The target is an Hpt domain-containing protein from Ramlibacter humi, possibly a single domain of the full protein, and the starting design is a helical minibinder of 93 residues. None of these binders has been made or assayed, so every structure and binding effect here is a prediction.

Target sequence: MKDTMPGCEGMLKLLALLPAPTRAQMVAMYRETLTSQLRSLQTAFEGFPGEELAPLVHKLAGSAAMMQDPDLSVPARAMERALRSGDGETAASHWPEVRAAAARTLVALEPF

Starting design: SNLNKEEIKNFIQFAEELVKEIKEFAEKNPKLKEKYEKAQAALDKLKKMEKKGDFDLEEFYKLIFKILSIYMKVLKEVKKEKKDKKGKKDKKQ

Computed backbone of the complex, before any changes:
């Protein structure tokens, strides 16, 4: 009996406006994008905090913003800002939030 | 409409960044040239839509997703190449 998560409402409204074939492509593409970007970020985060992470997080934040997914894009941008300012500790504190938001987005995409 | 002018501008700028990366990869790998050309054409259409001002939200998102889809295919191919090289170098120290 769970309703749509509030953080994903913008994304779900966007998807509802699109014809079914376009919606299916968008969902498949976003799901693949998130999965790939998260795996790359996890690997990079464990190996090289800093320079390699910032571009990857930038791409994740941009993808989420385009999909009207602020639940993900907001913490991703916060992580990006911390990385670009050289604050690896603050950036690391955002990573669990980014992972959790991405997981919620993937769940929200399942009915499509 | 559900998007204001600033949001549209930001999305097109992000699409430009993706196409720039696709171009850079295609310069190193001729197999990606056709993907780059398709991504650039979609970007050109996006910029034309913004300039024209008669904005079709469905068409806008179709073009955006075409670019992102192409970008993901390019990354997948690039990631496969990096994984092969890294596996070889990481086999024994």
């Amino acid at each position: 009996m769970k309703d749509t998560m509030p953080g994903c409402e913008g994304m779900l409204k966007l998807l509802a406006l699109l014809p079914a074939p376009t919606r299916a492509q968008m969902v498949a593409m976003y799901r693949e994008t998130l999965t790939s970007q998260l795996r790359s970020l996890q690997t990079a985060f464990e190996g090289f905090p800093g320079e390699e992470l910032a571009p990857l997080v930038h791409k994740l934040a941009g993808s989420a913003a385009m999909m009207q997914d602020p639940d993900l894009s907001v913490p991703a941008r916060a992580m990006e800002r911390a990385l670009r300012s050289g604050d690896g500790e603050t950036a690391a504190s955002h990573w669990p939030e980014v992972r959790a938001a991405a997981a919620r987005t993937l769940v929200a995409l399942e009915p499509f | 409409s559900n998007l204001n002018k600033e949001e549209i501008k930001n999305f097109i700028q992000f699409a430009e960044e993706l196409v720039k990366e696709i171009k850079e990869f295609a310069e190193k790998n001729p197999k990606l040239k056709e993907k780059y050309e398709k991504a650039q054409a979609a970007l050109d259409k996006l910029k034309k839509m913004e300039k024209k001002g008669d904005f079709d939200l469905e068409e806008f998102y179709k073009l955006i997703f075409k670019i992102l889809s192409i970008y993901m295919k390019v990354l997948k191919e690039v990631k496969k190449e990096k994984k092969d090289k890294k596996g070889k170098k990481d086999k024994k120290q």

The model cannot place the starting design on the target with confidence, so no contacts can be assigned to it. It is the initial parent sequence, meaning the best design so far, from which each mutant is made and against which it is judged.

## Mutant 1: Y61->I

Y61, in binder helix 3, goes from an aromatic ring to a branched aliphatic side chain. The mutant is predicted to bind worse. Its placement remains uncertain, leaving no contacts to explain why.

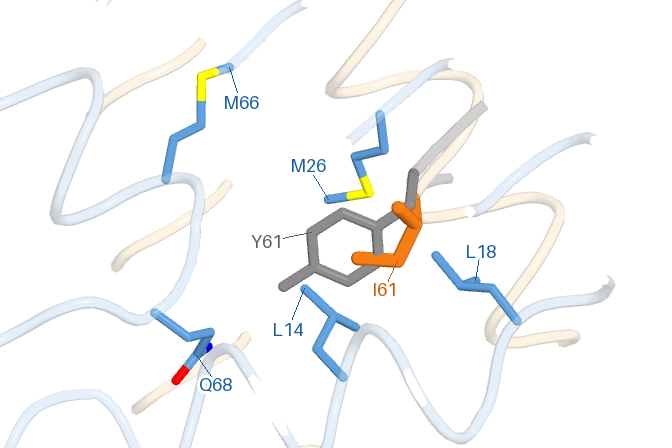
Y61->I with target L14, L18, M26, M66 and Q68; in close-ups the old side chain is gray, the new one orange and target residues blue. In every panel, a dashed line is a polar contact in that particular model; some don't hold up in repeat predictions, and the text doesn't count them.

## Mutant 2: F14->E

A negative charge replaces the ring of F14 in binder helix 1. By the score, the result is inferior, and it too lacks a reliable pose.

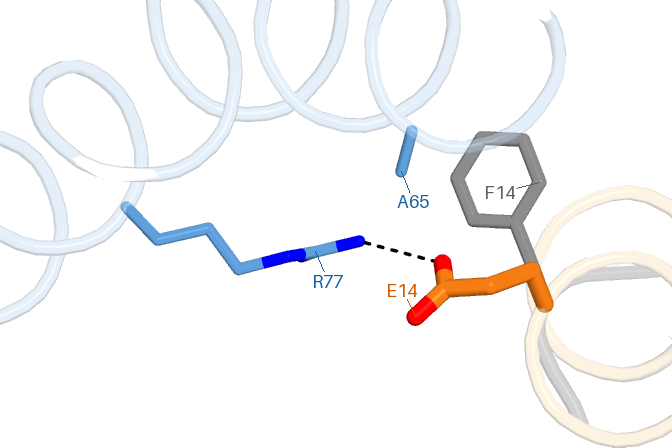
F14->E with target A65 and R77, the old binder overlaid on the new pose.

## Mutant 3: F14->M

The same position takes methionine, hydrophobic but flexible. The model finds this mutant less likely to bind and gives it no definite placement.

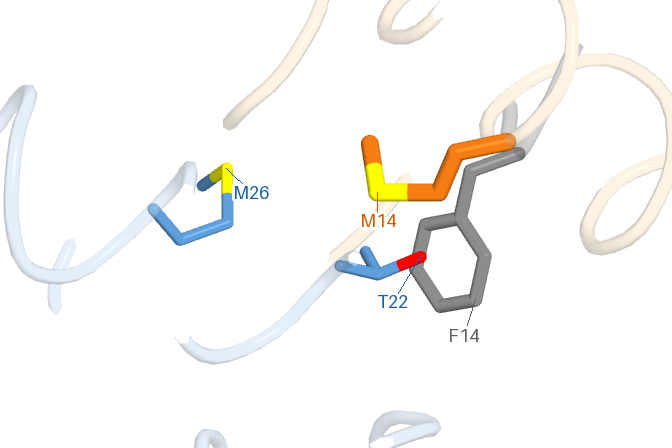
F14->M with target T22 and M26, the old binder overlaid on the new pose.

## Mutant 4: L68->G

Binder L68, in helix 3, loses its side chain. Predicted binding is worse, with the pose still unresolved. Glycine removes hydrophobic surface and tends to destabilize helices, and either could matter.

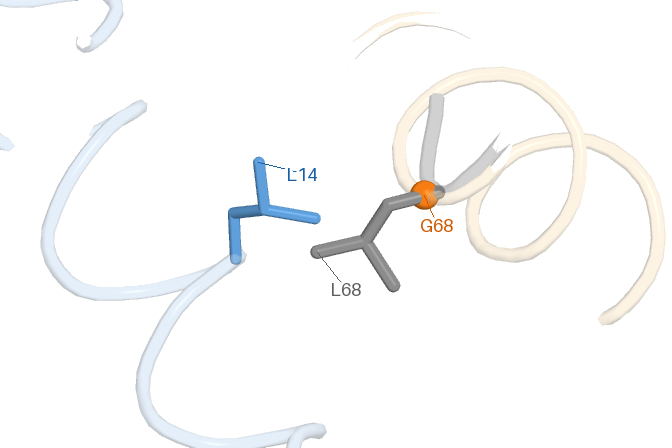
L68->G with target L14, the old binder overlaid on the new pose.

## Mutant 5: Y61->I, F65->V, Y71->G

Three aromatic residues of binder helix 3 shrink together. The combination is inferior by the score. No dependable interface appears, and the effects cannot be separated.

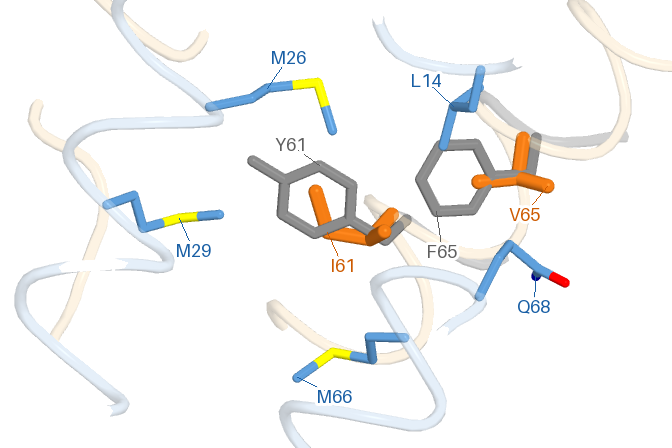
Y61->I and F65->V with target L14, M26, M29, M66 and Q68, the old binder overlaid on the new pose.

## Mutant 6: Y61->R

Binder Y61 becomes a long, positively charged arginine. This mutant is predicted to bind worse and has no trustworthy pose. Tyrosine outranks both replacements, for reasons the structures leave open.

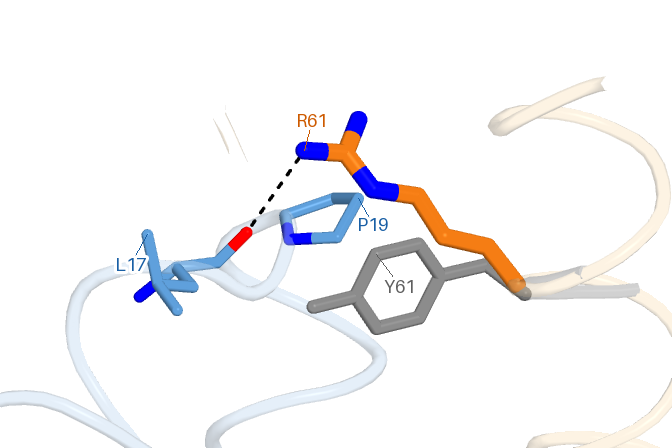
Y61->R with target L17 and P19, the old binder overlaid on the new pose.

## Mutant 7: F14->H, M72->W

Binder F14 becomes a smaller, more polar ring, while M72 in helix 3 becomes a large aromatic. By the model, the mutant is more likely to bind, and it becomes the parent sequence.

A confident pose now emerges. H14 rests against target A65 and M66. W72 lies among target M29, Y30, T33, S63 and M67 and hydrogen-bonds to S63. Tryptophan plausibly suits this patch by pairing a broad nonpolar face with a hydrogen-bond donor, though this mutant cannot divide the credit between the substitutions.

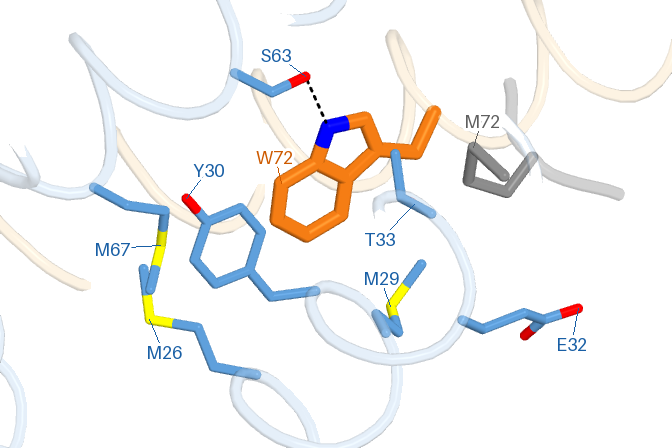
M72->W with target M26, M29, Y30, E32, T33, S63 and M67.

## Mutant 8: L57->F, E58->M, I64->L

In binder helix 3, L57 grazes target L17, E58 lies against P19, and I64 against M66. Replacing all three gives a mutant that is inferior by the score. The pose becomes uncertain, and no single substitution can be blamed.

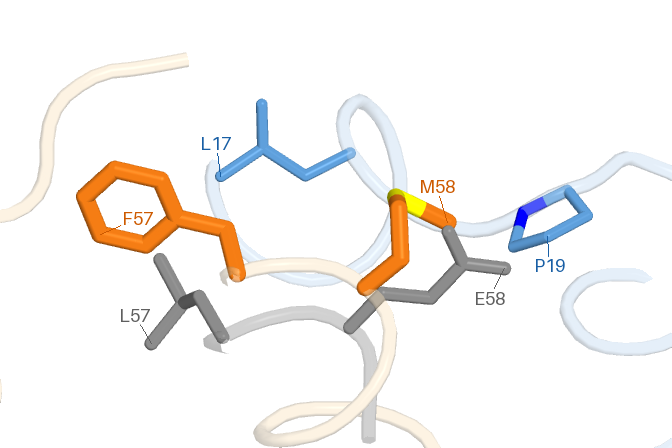
E58->M and L57->F with target L17 and P19.

## Mutant 9: A15->V

A15, in binder helix 1, only brushes target M66. With valine there, predicted binding is far worse, and the model no longer settles on a pose. The branched side chain may crowd M66 or disturb the binder's own helix packing.

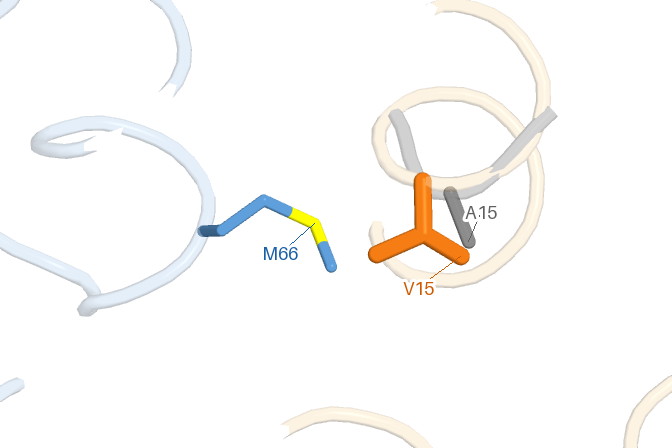
A15->V with target M66, the mutant overlaid on the earlier design's pose.

## Mutant 10: L68->M, Y71->F

Binder L68 sits against target M66 and M67, while Y71 lightly touches K59 and S63. The double mutant is much less likely to bind, by the model. These conservative changes cost the defined pose, perhaps through loss of leucine's shape, tyrosine's hydroxyl, or both.

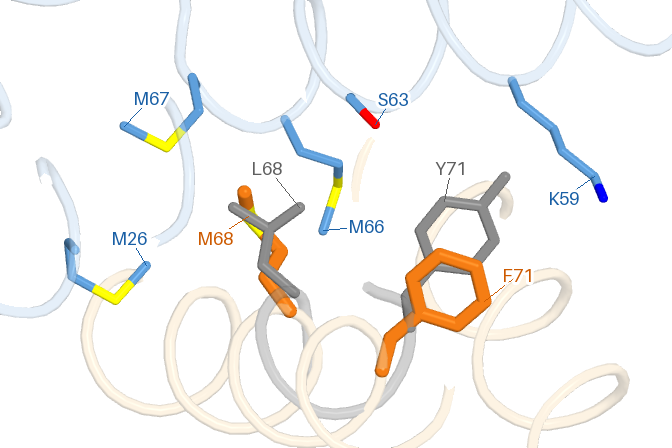
L68->M and Y71->F with target M26, K59, S63, M66 and M67.

## Mutant 11: N10->E

N10, in binder helix 1, has no persistent target contact. The glutamate mutant is superior by the score and is carried forward. E10 also stays clear of the target, but binder A15 now packs against target M66. The effect seems indirect, possibly because glutamate favors a helix more than asparagine does.

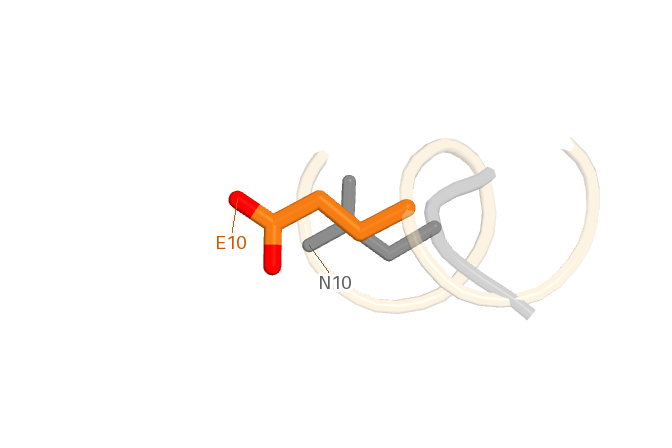
N10->E, with no target residue near enough to draw.

## Mutant 12: F65->Y

Binder F65 contacts target T22, Q25 and M26, and the substitution adds a hydroxyl to its ring. The mutant is predicted to bind worse. Y65 keeps Q25 and M26 but loses T22, and binder A15 loses its packing on target M66. The longer, more polar side chain may shift the fit.

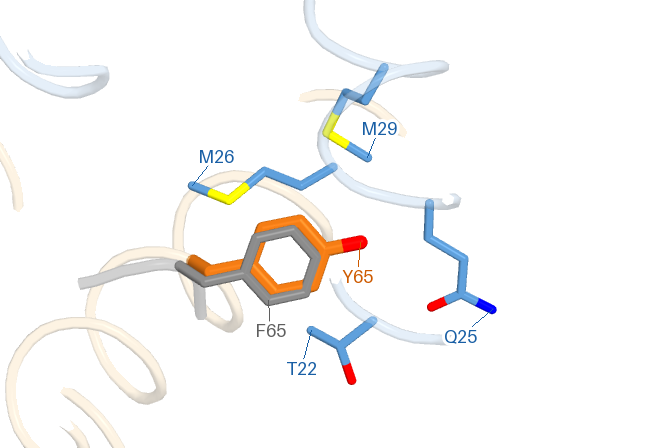
F65->Y with target T22, Q25, M26 and M29.

## Mutant 13: F11->Q, F25->A, F65->V

In binder helix 1, F11 leans on target Q68 and F25 skims K59; in helix 3, F65 meets T22, Q25 and M26. The model rates the triple mutant more likely to bind, making it the parent sequence.

Q11 hydrogen-bonds to target Q68 and the backbone of M66, A25 makes no steady contact, and V65 settles against L18 and M26. Binder Y61 also gains packing and a hydrogen bond with target Q68. Polar partners probably suit that loop residue, but no substitution is isolated here, and F65->V was also part of the unsuccessful mutant 5.

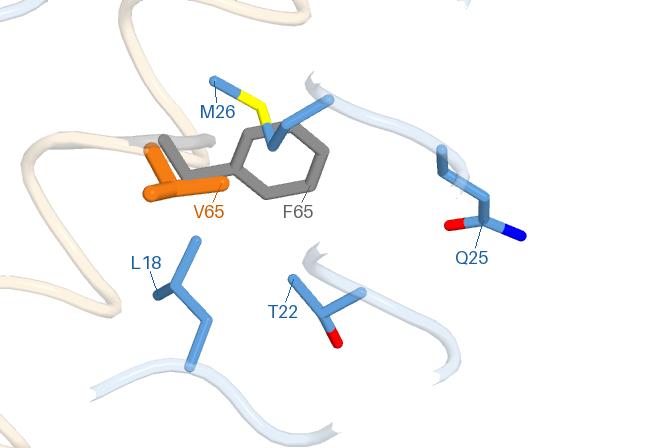
F65->V with target L18, T22, Q25 and M26.

## Mutant 14: W72->L

Binder W72 spans target M26, M29, Y30, T33, S63 and M67 and hydrogen-bonds to S63. Leucine in its place is far inferior by the score.

L72 reaches only M29. Binder Q11 loses its backbone hydrogen bond to target M66, A15 its packing on M66, and Y61 its packing on L17. This isolates position 72 and suggests that tryptophan anchors the wider interface.

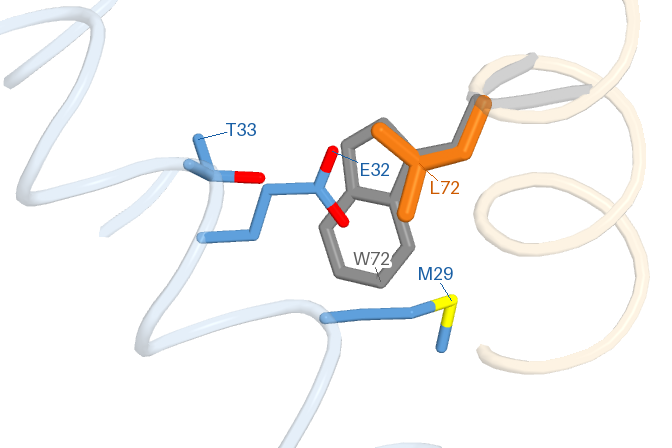
W72->L with target M29, E32 and T33, the old binder overlaid on the new pose.

## Mutant 15: Y71->R

Binder Y71, in slight contact with target K59 and S63, becomes arginine. The mutant is predicted to bind far worse.

R71 sits close to target K59, so repulsion between positive charges is a likely contributor. The interface also rearranges: binder Y61 trades packing on target L17 and Q68 for L18, V65 leaves L18, and Q11 and W72 pick up packing on M66 and E32, respectively.

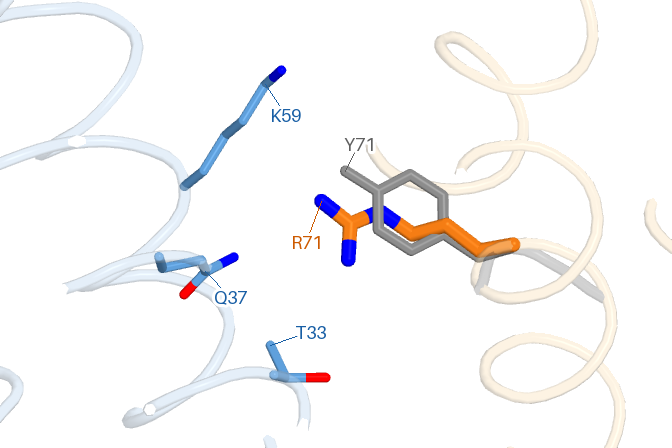
Y71->R with target T33, Q37 and K59, the old binder overlaid on the new pose.

## Mutant 16: I64->K

Binder I64, which lies against target M66, becomes lysine. By the model, this mutant is far more likely to bind, and it takes over as the parent sequence.

K64 still packs on M66 and adds hydrogen bonds to its backbone and to target Q68. Binder Q11 gives up its own bond to that backbone and packs on Q68, while L57 gains packing on target L17. Lysine probably fits because its carbon chain covers the methionine while its amine reaches acceptors that isoleucine cannot bond to.

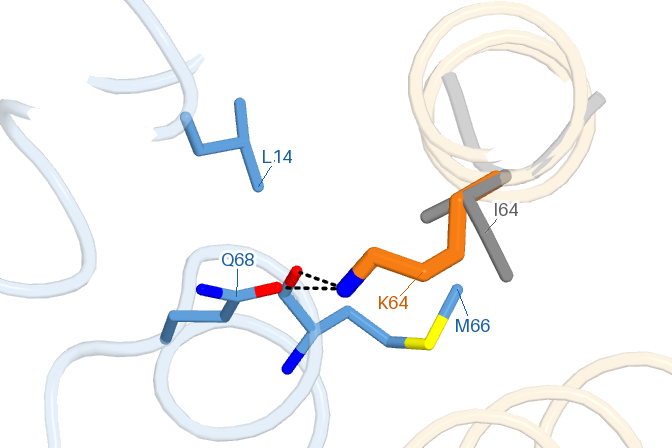
I64->K with target L14, M66 and Q68.

## Mutant 17: L68->V

Binder L68, nestled among target M26, M66 and M67, is shortened to valine. Predicted binding is far worse, and the pose is no longer reliable. With glycine and methionine also appearing in inferior mutants, leucine's particular reach and shape seem to matter.

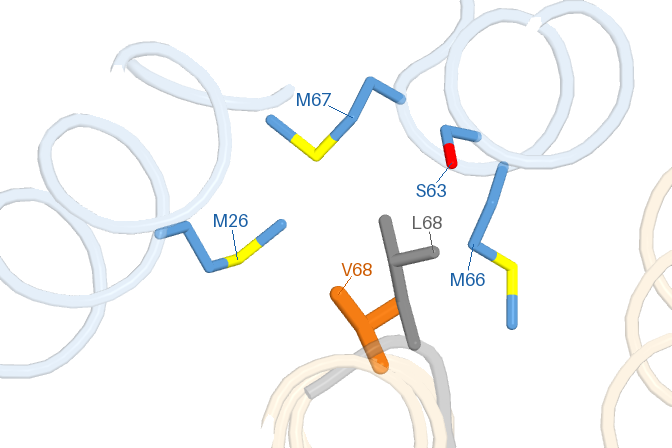
L68->V with target M26, S63, M66 and M67.

## Mutant 18: L32->Y

L32, in binder helix 2, has no lasting target contact. The tyrosine mutant is about equal by the score, so the parent sequence stays. Y32 likewise makes no steady contact, consistent with a position outside the interface.

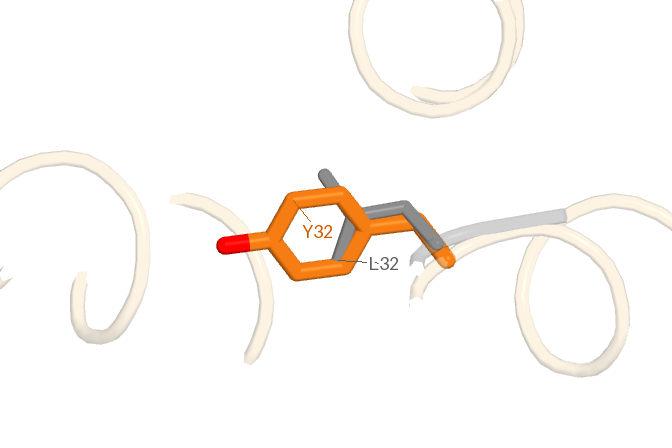
L32->Y, with no target residue near enough to draw.

## The overall best design

Mutant 16 is the best design, carrying N10->E, F11->Q, F14->H, F25->A, I64->K, F65->V and M72->W. It is predicted to bind far better than the start, through a confidently modelled interface formed by helices 1 and 3.

Final design: SNLNKEEIKEQIQHAEELVKEIKEAAEKNPKLKEKYEKAQAALDKLKKMEKKGDFDLEEFYKLKVKILSIYWKVLKEVKKEKKDKKGKKDKKQ

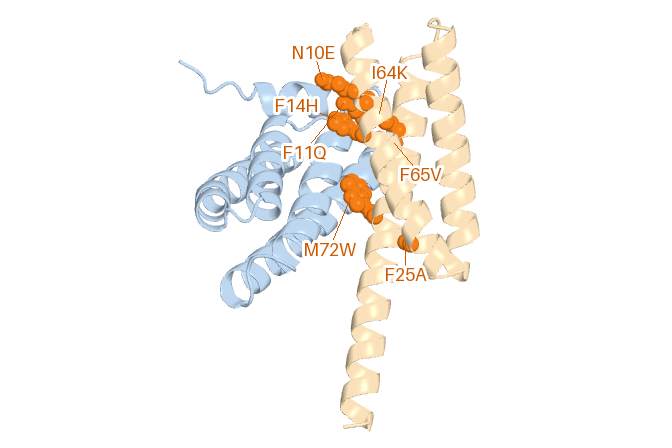
The whole final complex, with the target pale blue, the binder pale orange and side chains that differ from the start as orange spheres.

## What this target wants

The predictions favor hydrophobic coverage of the target's methionine-rich surface: M26, M29, M66 and M67. The best-supported binder choices are tryptophan at 72, which also bonds to target S63, leucine at 68, small alanine at 15, and lysine at 64, which combines packing on M66 with hydrogen bonds to its backbone and Q68.

Binder H14, L18 and I67 add cover over target M66, while Y61 and V65 meet the leucines at target 14, 17 and 18, and Q11 adjoins Q68. Around this core, binder E17 and K76 form salt bridges with target R77 and E32, and binder E21 and K79 hydrogen-bond to H58 and S36. The individual worth of these surrounding contacts is not established.

The predictions argue against shrinking binder position 72 or 68, enlarging 15, using tyrosine at 65, or placing a positive charge at 71 beside target K59.